Fitting an antibody to a helix and its neighboring loop

How can an antibody grip a surface that mixes small nonpolar side chains, glycine backbone and scattered charges? Nonpolar groups need close packing, while buried polar groups need partners to replace water. This site belongs to an AMP-dependent synthetase/ligase domain-containing protein from Nocardioides. All structures here are modeled, so every effect on binding is a prediction, not a measurement.

The target sequence is: MEIDWIHRPDTLNVCFNALDRHVIHGRADAVALRPDGERPTTFARLLEEVAAFGGVLRAFGVGVGDRVRSGLTGRDGLVVLLACLRVGATFVRDDSAAVAMPGGGVVRRGGQGDELDWDVVLRAGRTDPAPCAEVRADAPAIEADGRTVSTGELLESSTGWPYDALARLLAGEPVTMAP

The starting antibody Fv is: VH: QVQLPESGPRLVKPSETLSLTCSVSGESINKNNYNWTWIRQHPGKGLEWIGNIFTFGGAFYSPSLKTRLTISIDTSKNQFYLRLNSATAADTAVYYCARAYDIYDEYGKVFEVMDVWGQGTTVTVSS VL: DIVMTQSPLSLPVTPGEPASISCRSSQSLVDSDGNNLLDWYLQKPGQSPQLLIYLGSKRFSGVPDRFSGSGSGTYFTLKISRVEAEDVGVYYCMQTVEGPPTFGQGTKVEIK

Computed backbone of the complex, before any changes:
């Protein structure tokens, strides 16, 4: 699998290599996500959403070394994961259908009260989409089931969500999403 | 009824910091997770969105102002704030705060509109 | 940024007659679910803006039914079926489909 380093050989941005790289290389209109019965999502569209959610993370002070907790899967889960990888945060899997940020911000579809609605924050994030952070290959990327997977280890083959989806995107190939 | 009076110095010298307060009355700023918004209107001109802040601290800024702009919130004082560094004559305007209110469509999708505005405060940046 | 262009910029009206204001955007204001993210505000003389129409066509609570919004995509219209003296002021359209939110330059409605 071919990988571009952003600044130096010991730094890496997995979101850049999964999304931005393909757009830069003329694949903006290629399919990235193929949901059952819905319109496919291009690399350009997915990148726009991931960068917007990265803007949400940055607006809440989330960056390199911070931990973001979520149990989201599917399309939304992939957007949150890629946004974490984009800003250098660790995606900490749990059972929640929300995104919990350090300092108390919680995002949920249909969020009310002390929670934020997904569509509201995503629109706000488009104001200042996140750039790709410089992330060390040994930085934690995903915490799940008592294990921590580093940013560099995401380049290695693995099975199960989200690793198989990431592998497809890194290769510039579409992910088929469950409905 | 909810009110959003703006307050702060009305005259700011060039290169200094423009600082404003929006005081929320008639409800707790913590009651709902609204966007608390700053809008300005230059003399004889239309409206310009400056930025907003969610109740729990996520702030978003106009790209043209973001290098000079800080929006913050203090839920214990029921207030949110505008701080614009390195003021110039181009920052002379009427400044409004507004509440972005959640509206739902028939599918439960959420949208925001600015349903409550403050009365506005004029800030002049001049020597 | 999405550019919002209103027409006309000045609209003298006779009370009791209809009025129409258009708003054109440099890009589509339709989101992925088909919603038009276009709002209309009125700023009466000496007052702060007040919301009239949201989502292109929906009247906000308390807004008289003489106000209606229509349009889709890049072209939207606000209509007043029978102008009253209290309707004078500057009307603004605003988009929220893409950040930053942007306003039209305004249409000043005044009595002839």
């Amino acid at each position: 699998m071919e990988i571009d380093w952003i600044h130096r050989p010991d730094t890496l941005n997995v979101c850049f290599n999964a999304l931005d790289r393909h757009v830069i290389h003329g694949r903006a209109d290629a399919v990235a996500l193929r949901p059952d019965g819905e319109r496919p999502t291009t690399f350009a569209r997915l990148l726009e959403e991931v960068a917007a959610f990265g803007g949400v993370l940055r607006a809440f002070g989330v960056g390199v070394g911070d931990r973001v907790r979520s149990g989201l899967t599917g399309r939304d889960g992939l957007v949150v994961l890629l946004a974490c990888l984009r800003v250098g945060a660790t995606f900490v899997r749990d059972d929640s259908a929300a995104v919990a940020m350090p300092g108390g911000g919680v995002v949920r579809r249909g969020g009310q009260g002390d929670e934020l609605d997904w569509d509201v924050v995503l629109r706000a994030g488009r104001t200042d989409p996140a750039p790709c952070a410089e992330v060390r290959a040994d930085a934690p990327a995903i915490e799940a089931d008592g294990r921590t997977v580093s940013t560099g280890e995401l380049l290695e083959s693995s099975t199960g969500w989200p690793y198989d989806a990431l592998a497809r995107l890194l290769a510039g190939e579409p992910v088929t999403m469950a409905p | 009824q909810v009110q959003l009076p703006e307050s702060g110095p009305r005259l700011v010298k060039p290169s200094e910091t423009l600082s404003l307060t929006c005081s929320v009355s008639g409800e707790s700023i913590n009651k709902n997770n609204y966007n608390w918004t700053w809008i300005r209107q230059h003399p004889g001109k239309g409206l310009e969105w400056i930025g907003n802040i969610f109740t729990f601290g996520g702030a978003f800024y106009s790209p043209s102002l973001k290098t000079r702009l800080t929006i913050s919130i203090d839920t214990s004082k029921n207030q949110f704030y505008l701080r614009l560094n390195s003021a110039t004559a181009a920052d002379t305007a009427v400044y409004y705060c507004a509440r972005a209110y959640d509206i739902y469509d028939e599918y439960g999708k959420v949208f925001e509109v600015m349903d409550v505005w403050g009365q506005g405060t004029t800030v002049t940046v001049s020597s | 940024d999405i550019v919002m262009t209103q027409s006309p910029l000045s609209l003298p009206v006779t009370p009791g007659e209809p009025a129409s204001i258009s708003c054109r955007s440099s890009q589509s204001l339709v989101d992925s679910d088909g919603n038009n993210l276009l709002d209309w505000y009125l700023q009466k003389p000496g007052q702060s803006p007040q919301l009239l129409i949201y989502l292109g066509s929906k009247r906000f609570s308390g807004v008289p039914d003489r106000f209606s919004g229509s349009g889709s995509g890049t072209y939207f219209t606000l209509k007043i079926s029978r102008v009253e003296a209290e309707d004078v002021g500057v009307y603004y359209c605003m988009q929220t489909v893409e950040g930053p939110p942007t306003f039209g330059q305004g249409t000043k409605v005044e009595i002839k």

Numbering runs sequentially along each chain, without a standard antibody scheme. Each variant is built from and compared with the reference, the best design so far.

Problem. Heavy F60, in CDR-H2, rests against target helix residues V56, A59, A124 and G125. What does heavy F60L do?

Solution. It is predicted to impair binding severely, and no reliable complex emerges. Leucine is nonpolar too, but probably cannot cover these small residues as a flat ring does.

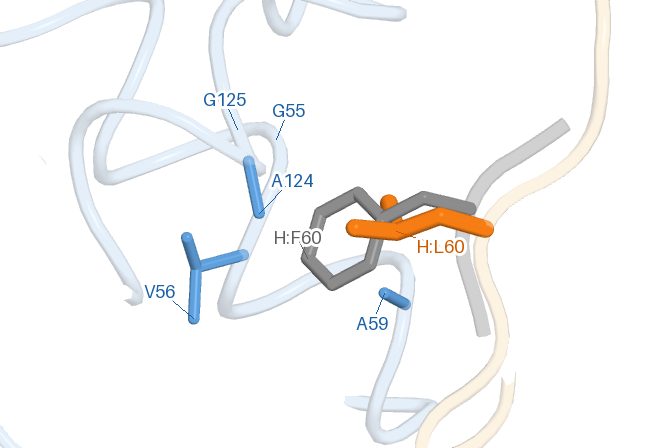
Heavy F60L near target V56, A59, A124 and G125, with the old side chain gray, the new one orange and the target blue. Throughout, dashed lines are the polar contacts of just the one model drawn; the text counts only contacts that most of the models share.

Problem. Heavy F56, in CDR-H2, packs against target D114, and light V97 grazes target R126. How does heavy F56G with light V97I fare?

Solution. The variant is predicted to bind better and becomes the reference. Heavy G56 brushes target F60, and light I97 brushes target R123. Removing a ring from beside a carboxylate may help, or glycine may relax the loop, but the mutations are not tested separately.

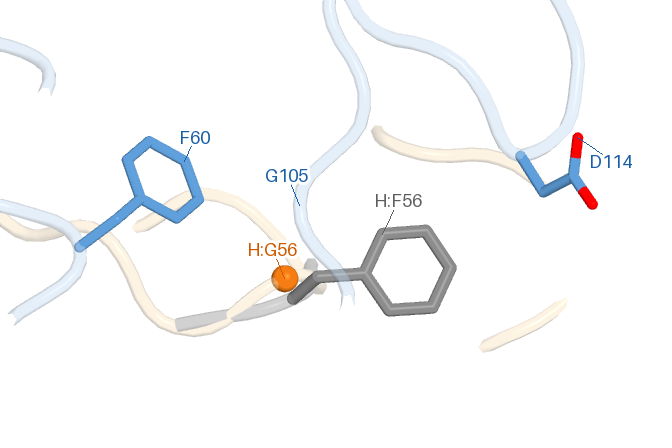
Heavy F56G with target F60, G105 and D114.

Problem. Heavy N33, in CDR-H1, now hydrogen-bonds to the backbone of target G113 and D114 and packs against D114 and L116. Heavy E112, in CDR-H3, lies against target V120. What follows from heavy N33E/E112V?

Solution. A much weaker binder is expected. Heavy V112 still meets target V120, but heavy E33 has no lasting contact. Heavy N32 engages the loop instead, while heavy V110 loses its hold on target D117 and R123. The acidic loop may repel the new glutamate.

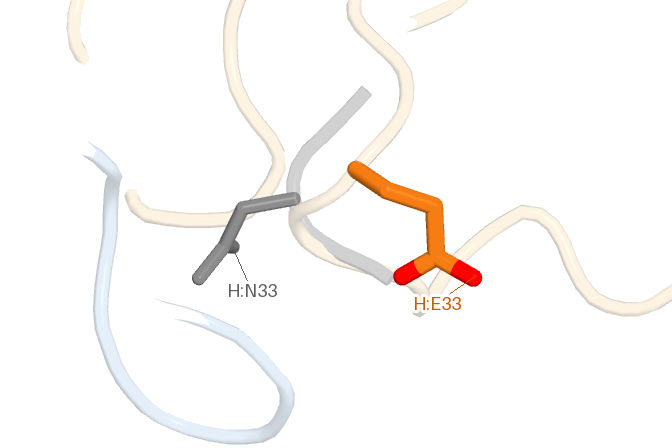
Heavy N33E, with no target residue near enough to draw.

Problem. Heavy V110, in CDR-H3, packs against target D117 and V120 and makes a backbone hydrogen bond to R123. What is the effect of heavy V110I?

Solution. This mutation is predicted to improve binding and is carried forward. Isoleucine keeps those contacts and also reaches target G110. Its extra carbon probably fills spare room while preserving valine's branched shape.

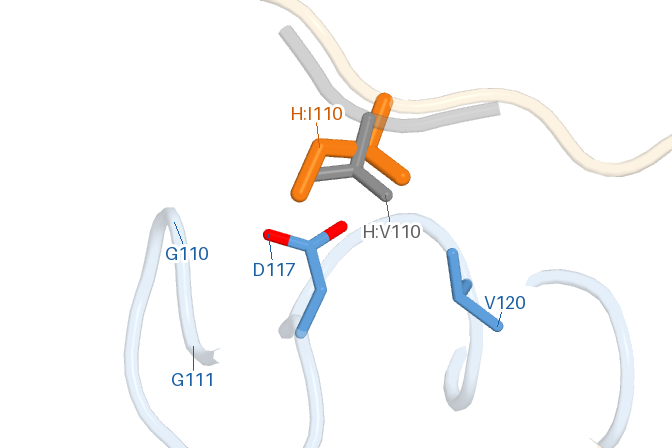
Heavy V110I with target G110, G111, D117 and V120.

Problem. Heavy Y34 (CDR-H1) and T55 (CDR-H2) make no lasting target contact, and light E98 lies near the like charge of target E48. How does heavy Y34K/T55I with light E98Q compare?

Solution. It is predicted to bind more tightly, and all three mutations enter the reference. Heavy K34 hydrogen-bonds to the backbone of target G111 and E115 and packs against G113 and L116, while heavy N33 gives up its loop contacts. Heavy I55 grazes target F60 and L116, and light Q98 makes no steady contact. Lysine's amine suits exposed carbonyls, and glutamine removes a repulsion, but neither can be credited alone.

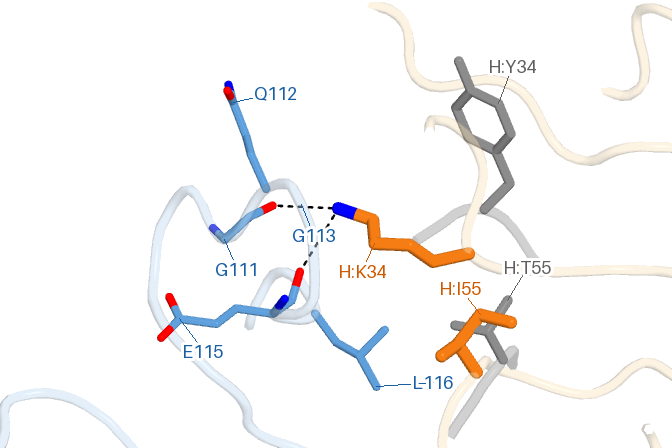
Heavy Y34K/T55I beside the target loop from G111 to L116.

Problem. Heavy I103, in CDR-H3, has no steady contact with the target. What does heavy I103V change?

Solution. Predicted binding is essentially unchanged, and the reference stays. Valine makes no steady contact either, so the missing carbon probably matters little.

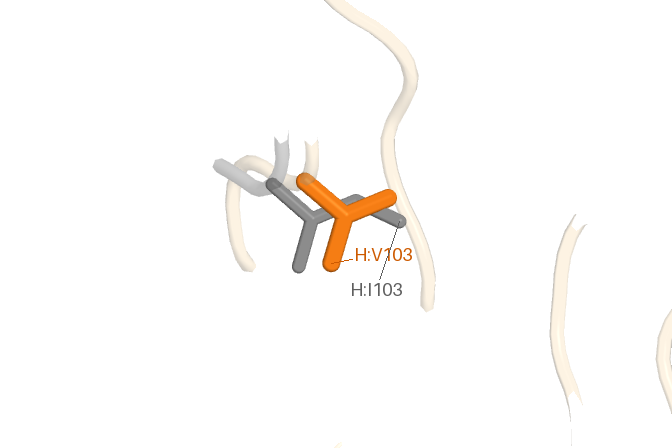
Heavy I103V, with no target residue close enough to show.

Problem. Heavy F60 covers target G55, V56, A59, A124 and G125, and light P100 skims target T127. What happens with heavy F60P and light P100E?

Solution. The variant is predicted to bind far worse and has no dependable pose. Losing the aromatic ring is a likely cause, as with leucine, though proline's backbone constraint or the new glutamate may contribute.

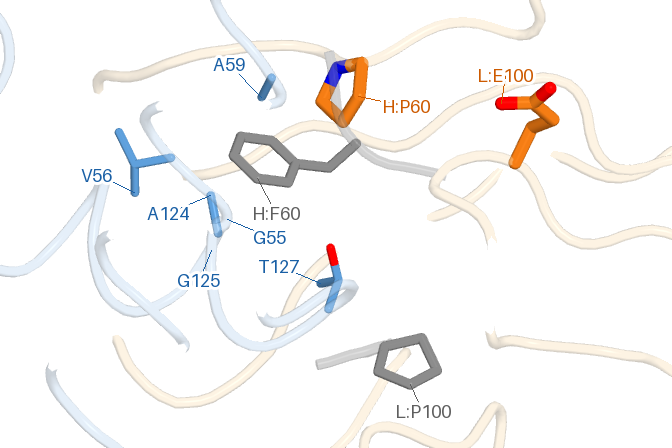
Heavy F60P and light P100E with target V56, A59, A124 and T127.

Problem. Heavy G58, in CDR-H2, lightly touches target A59 and F60. Heavy K109, in CDR-H3, packs against target D119, near the positive R123. What about heavy G58Y/K109R?

Solution. Together they are predicted to impair binding greatly, and the model finds no convincing placement. Tyrosine may crowd a close approach to the helix, while arginine keeps the like charge. Their separate effects are unknown.

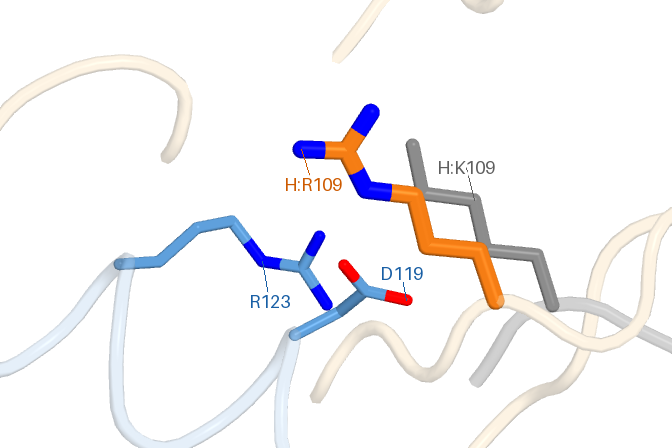
Heavy K109R with target D119 and R123.

Problem. Heavy N30 has no stable contact, heavy I110 meets target G110, D117, V120 and R123, and heavy E112 meets V120. How does heavy N30K/I110Y/E112W perform?

Solution. It is expected to be a weaker binder. Heavy K30 gains a salt bridge to target D114, but heavy Y110 shifts onto D119, V120 and R123 without the backbone hydrogen bond, and heavy W112 only grazes R123. Heavy N33 gains a bond to target D117, while heavy K34 loses G111 and L116 and heavy F54 loses target F60. The large rings may displace the antibody.

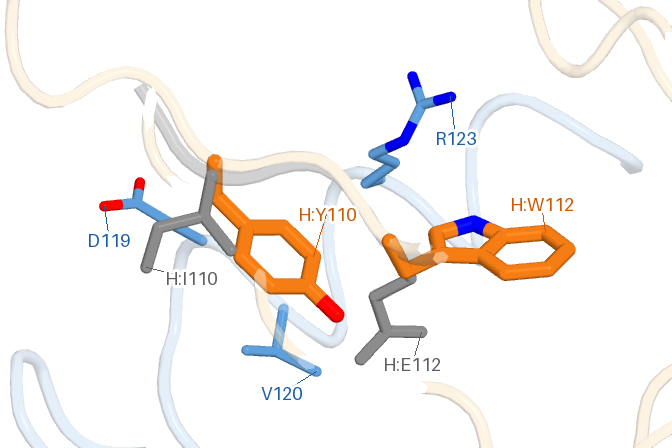
Heavy I110Y/E112W with target D119, V120 and R123.

Problem. Heavy K34 holds the target loop, and heavy F54, in CDR-H2, nestles among target F60, L116, V120, V121 and A124. What results from heavy K34E/F54N?

Solution. Binding is predicted to be far weaker, with no trustworthy complex. Either mutation could be responsible: glutamate cannot donate hydrogen bonds to carbonyls, and asparagine is small and polar for such a greasy patch.

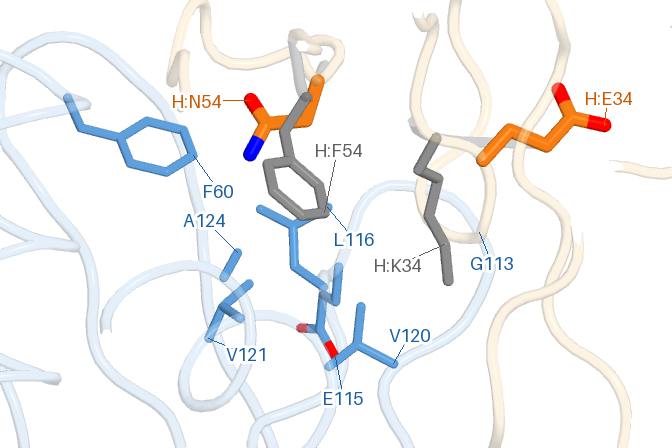
Heavy K34E/F54N with target F60, G113, E115, L116, V120, V121 and A124.

Problem. Heavy G56 skims target F60 and G103 to G105, heavy F111 packs against target R123, and heavy E112 against V120. What is the effect of heavy G56Y/F111I/E112D?

Solution. The variant is predicted to bind worse. Heavy Y56 packs against target F60, G104 and G105, heavy D112 forms a salt bridge with R123, and heavy I55 reaches D114. However, heavy I111 hardly meets target R123, and heavy K34 loses L116. The lost packing may outweigh the gains, though the contacts do not settle this.

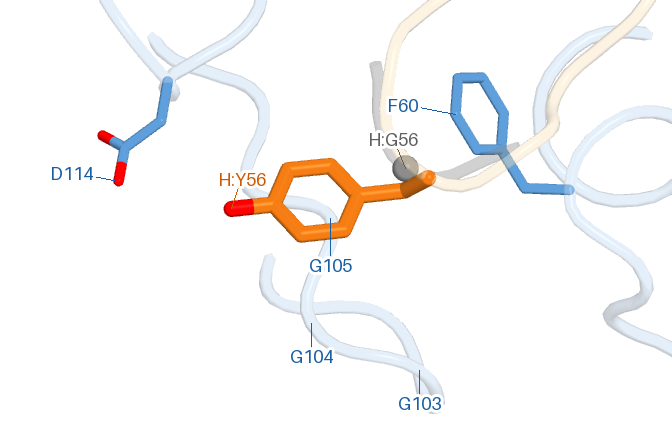
Heavy G56Y with target F60, G103, G104, G105 and D114.

Problem. Heavy I55 grazes target F60 and L116, heavy A59 grazes target A59, and heavy I110 sits against target G110, D117 and V120. How does heavy I55Q/A59V/I110K fare?

Solution. It is predicted to bind more weakly. Heavy Q55 makes only light contacts, and heavy V59 adds a backbone hydrogen bond with target A59. Heavy K110 bonds to the backbone of target G111, while heavy K34 loses that bond and heavy F54 loses target F60. The two lysines may compete for one carbonyl.

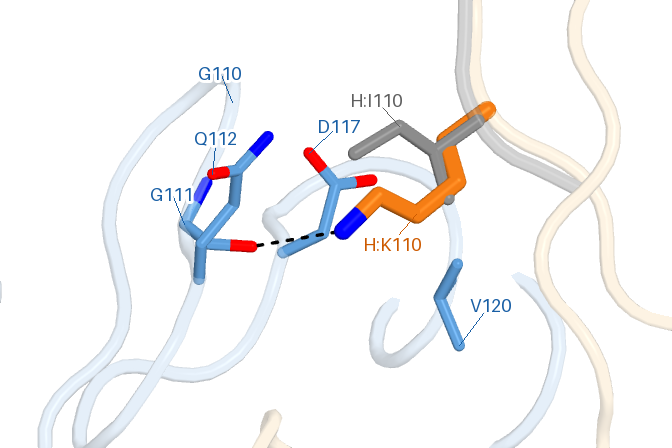
Heavy I110K with target G110, G111, Q112, D117 and V120.

Problem. Heavy G57 and G58 both brush target A59 and F60, and light L37 brushes target R123. What comes of heavy G57L/G58S with light L37Y?

Solution. A far weaker binder is expected, and no credible pose is found. The glycines may provide clearance or a backbone shape that other residues cannot, although the light mutation could also be responsible.

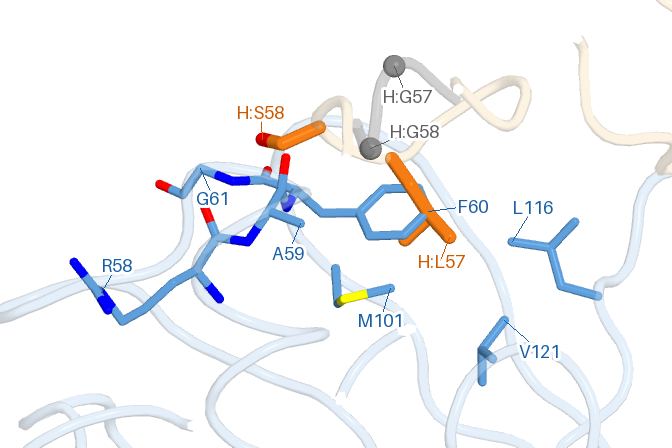
Heavy G57L/G58S with target R58, A59, F60, M101 and L116.

Problem. Heavy Y104, in CDR-H3, hydrogen-bonds to target Q112. What does heavy Y104N do?

Solution. It is predicted to bind about equally well and is not kept. Asparagine loses the bond, which suggests that water can replace it at little cost.

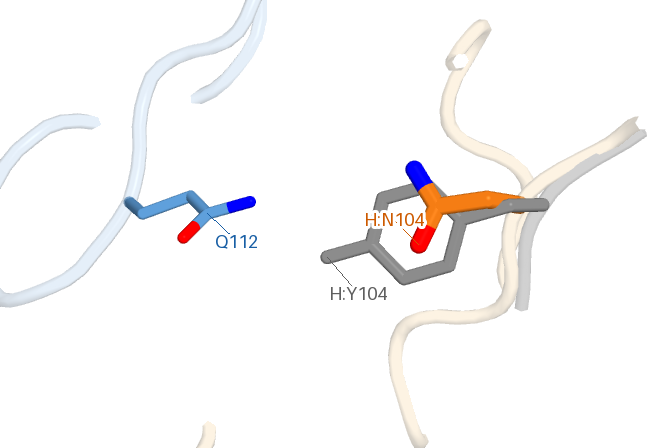
Heavy Y104N with target Q112.

Problem. Heavy G57 lies just against target A59 and F60. What is the effect of heavy G57W alone?

Solution. It is predicted to impair binding sharply, leaving no reliable pose. With leucine earlier, this suggests that the position lacks room for a large side chain or needs glycine's backbone freedom.

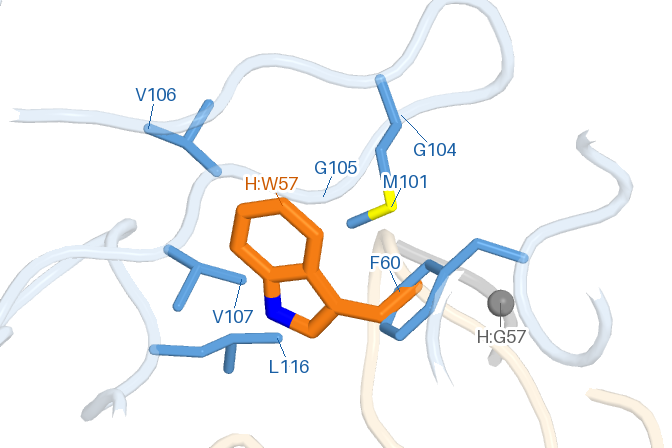
Heavy G57W with target F60, M101, G104 to V107 and L116.

Problem. Neither heavy N32 nor light S32 has a lasting target contact. How does heavy N32G with light S32D compare?

Solution. Predicted binding stays about the same, so the reference stands. Light D32 forms a salt bridge with target R45, heavy I55 reaches target D114, and heavy G32 stays out of contact. The bridge may barely repay the cost of shedding water.

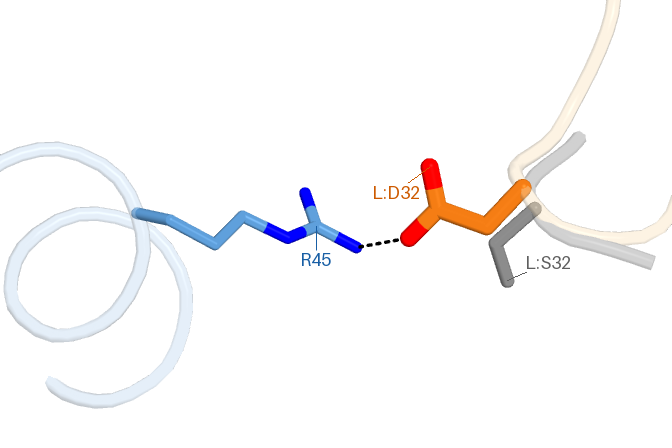
Light S32D with target R45.

The best design carries heavy Y34K/T55I/F56G/V110I and light V97I/E98Q. It is predicted to bind far better than the start, with a confidently modeled interface.

Its sequence is: VH: QVQLPESGPRLVKPSETLSLTCSVSGESINKNNKNWTWIRQHPGKGLEWIGNIFIGGGAFYSPSLKTRLTISIDTSKNQFYLRLNSATAADTAVYYCARAYDIYDEYGKIFEVMDVWGQGTTVTVSS VL: DIVMTQSPLSLPVTPGEPASISCRSSQSLVDSDGNNLLDWYLQKPGQSPQLLIYLGSKRFSGVPDRFSGSGSGTYFTLKISRVEAEDVGVYYCMQTIQGPPTFGQGTKVEIK

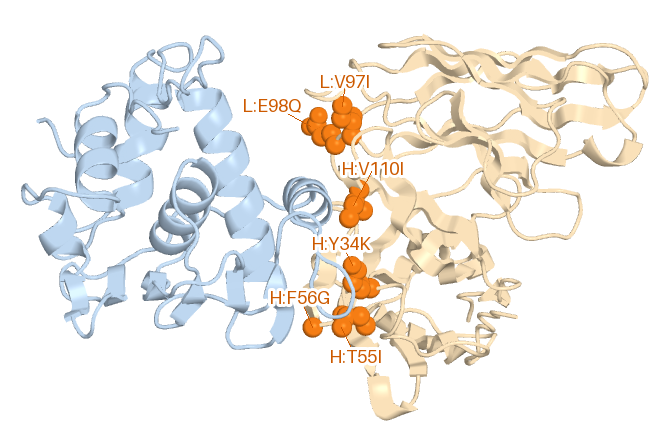
The final complex, with the target pale blue, the antibody pale orange and mutated side chains as orange spheres.

The predictions favor an aromatic ring at heavy 60 over the target's small helix residues, and probably another at heavy 54 among target F60, L116, V120 and V121. They favor isoleucine at heavy 110 against target G110, D117 and V120, and glycine at heavy 57. Lysine at heavy 34 for the loop backbone, glycines at heavy 56 and 58, and phenylalanine at heavy 111 against target R123 also look suitable, though the evidence comes from combined mutations. Heavy W49 on target T127 and the salt bridge from heavy K66 to target D128 are present but untested.

The predictions argue against bulk in the CDR-H2 glycine turn and, less firmly, against acids facing the target's acidic loop or large rings at heavy 110 and 112. A new salt bridge or hydrogen bond is no assurance of better predicted binding, especially when existing packing is lost.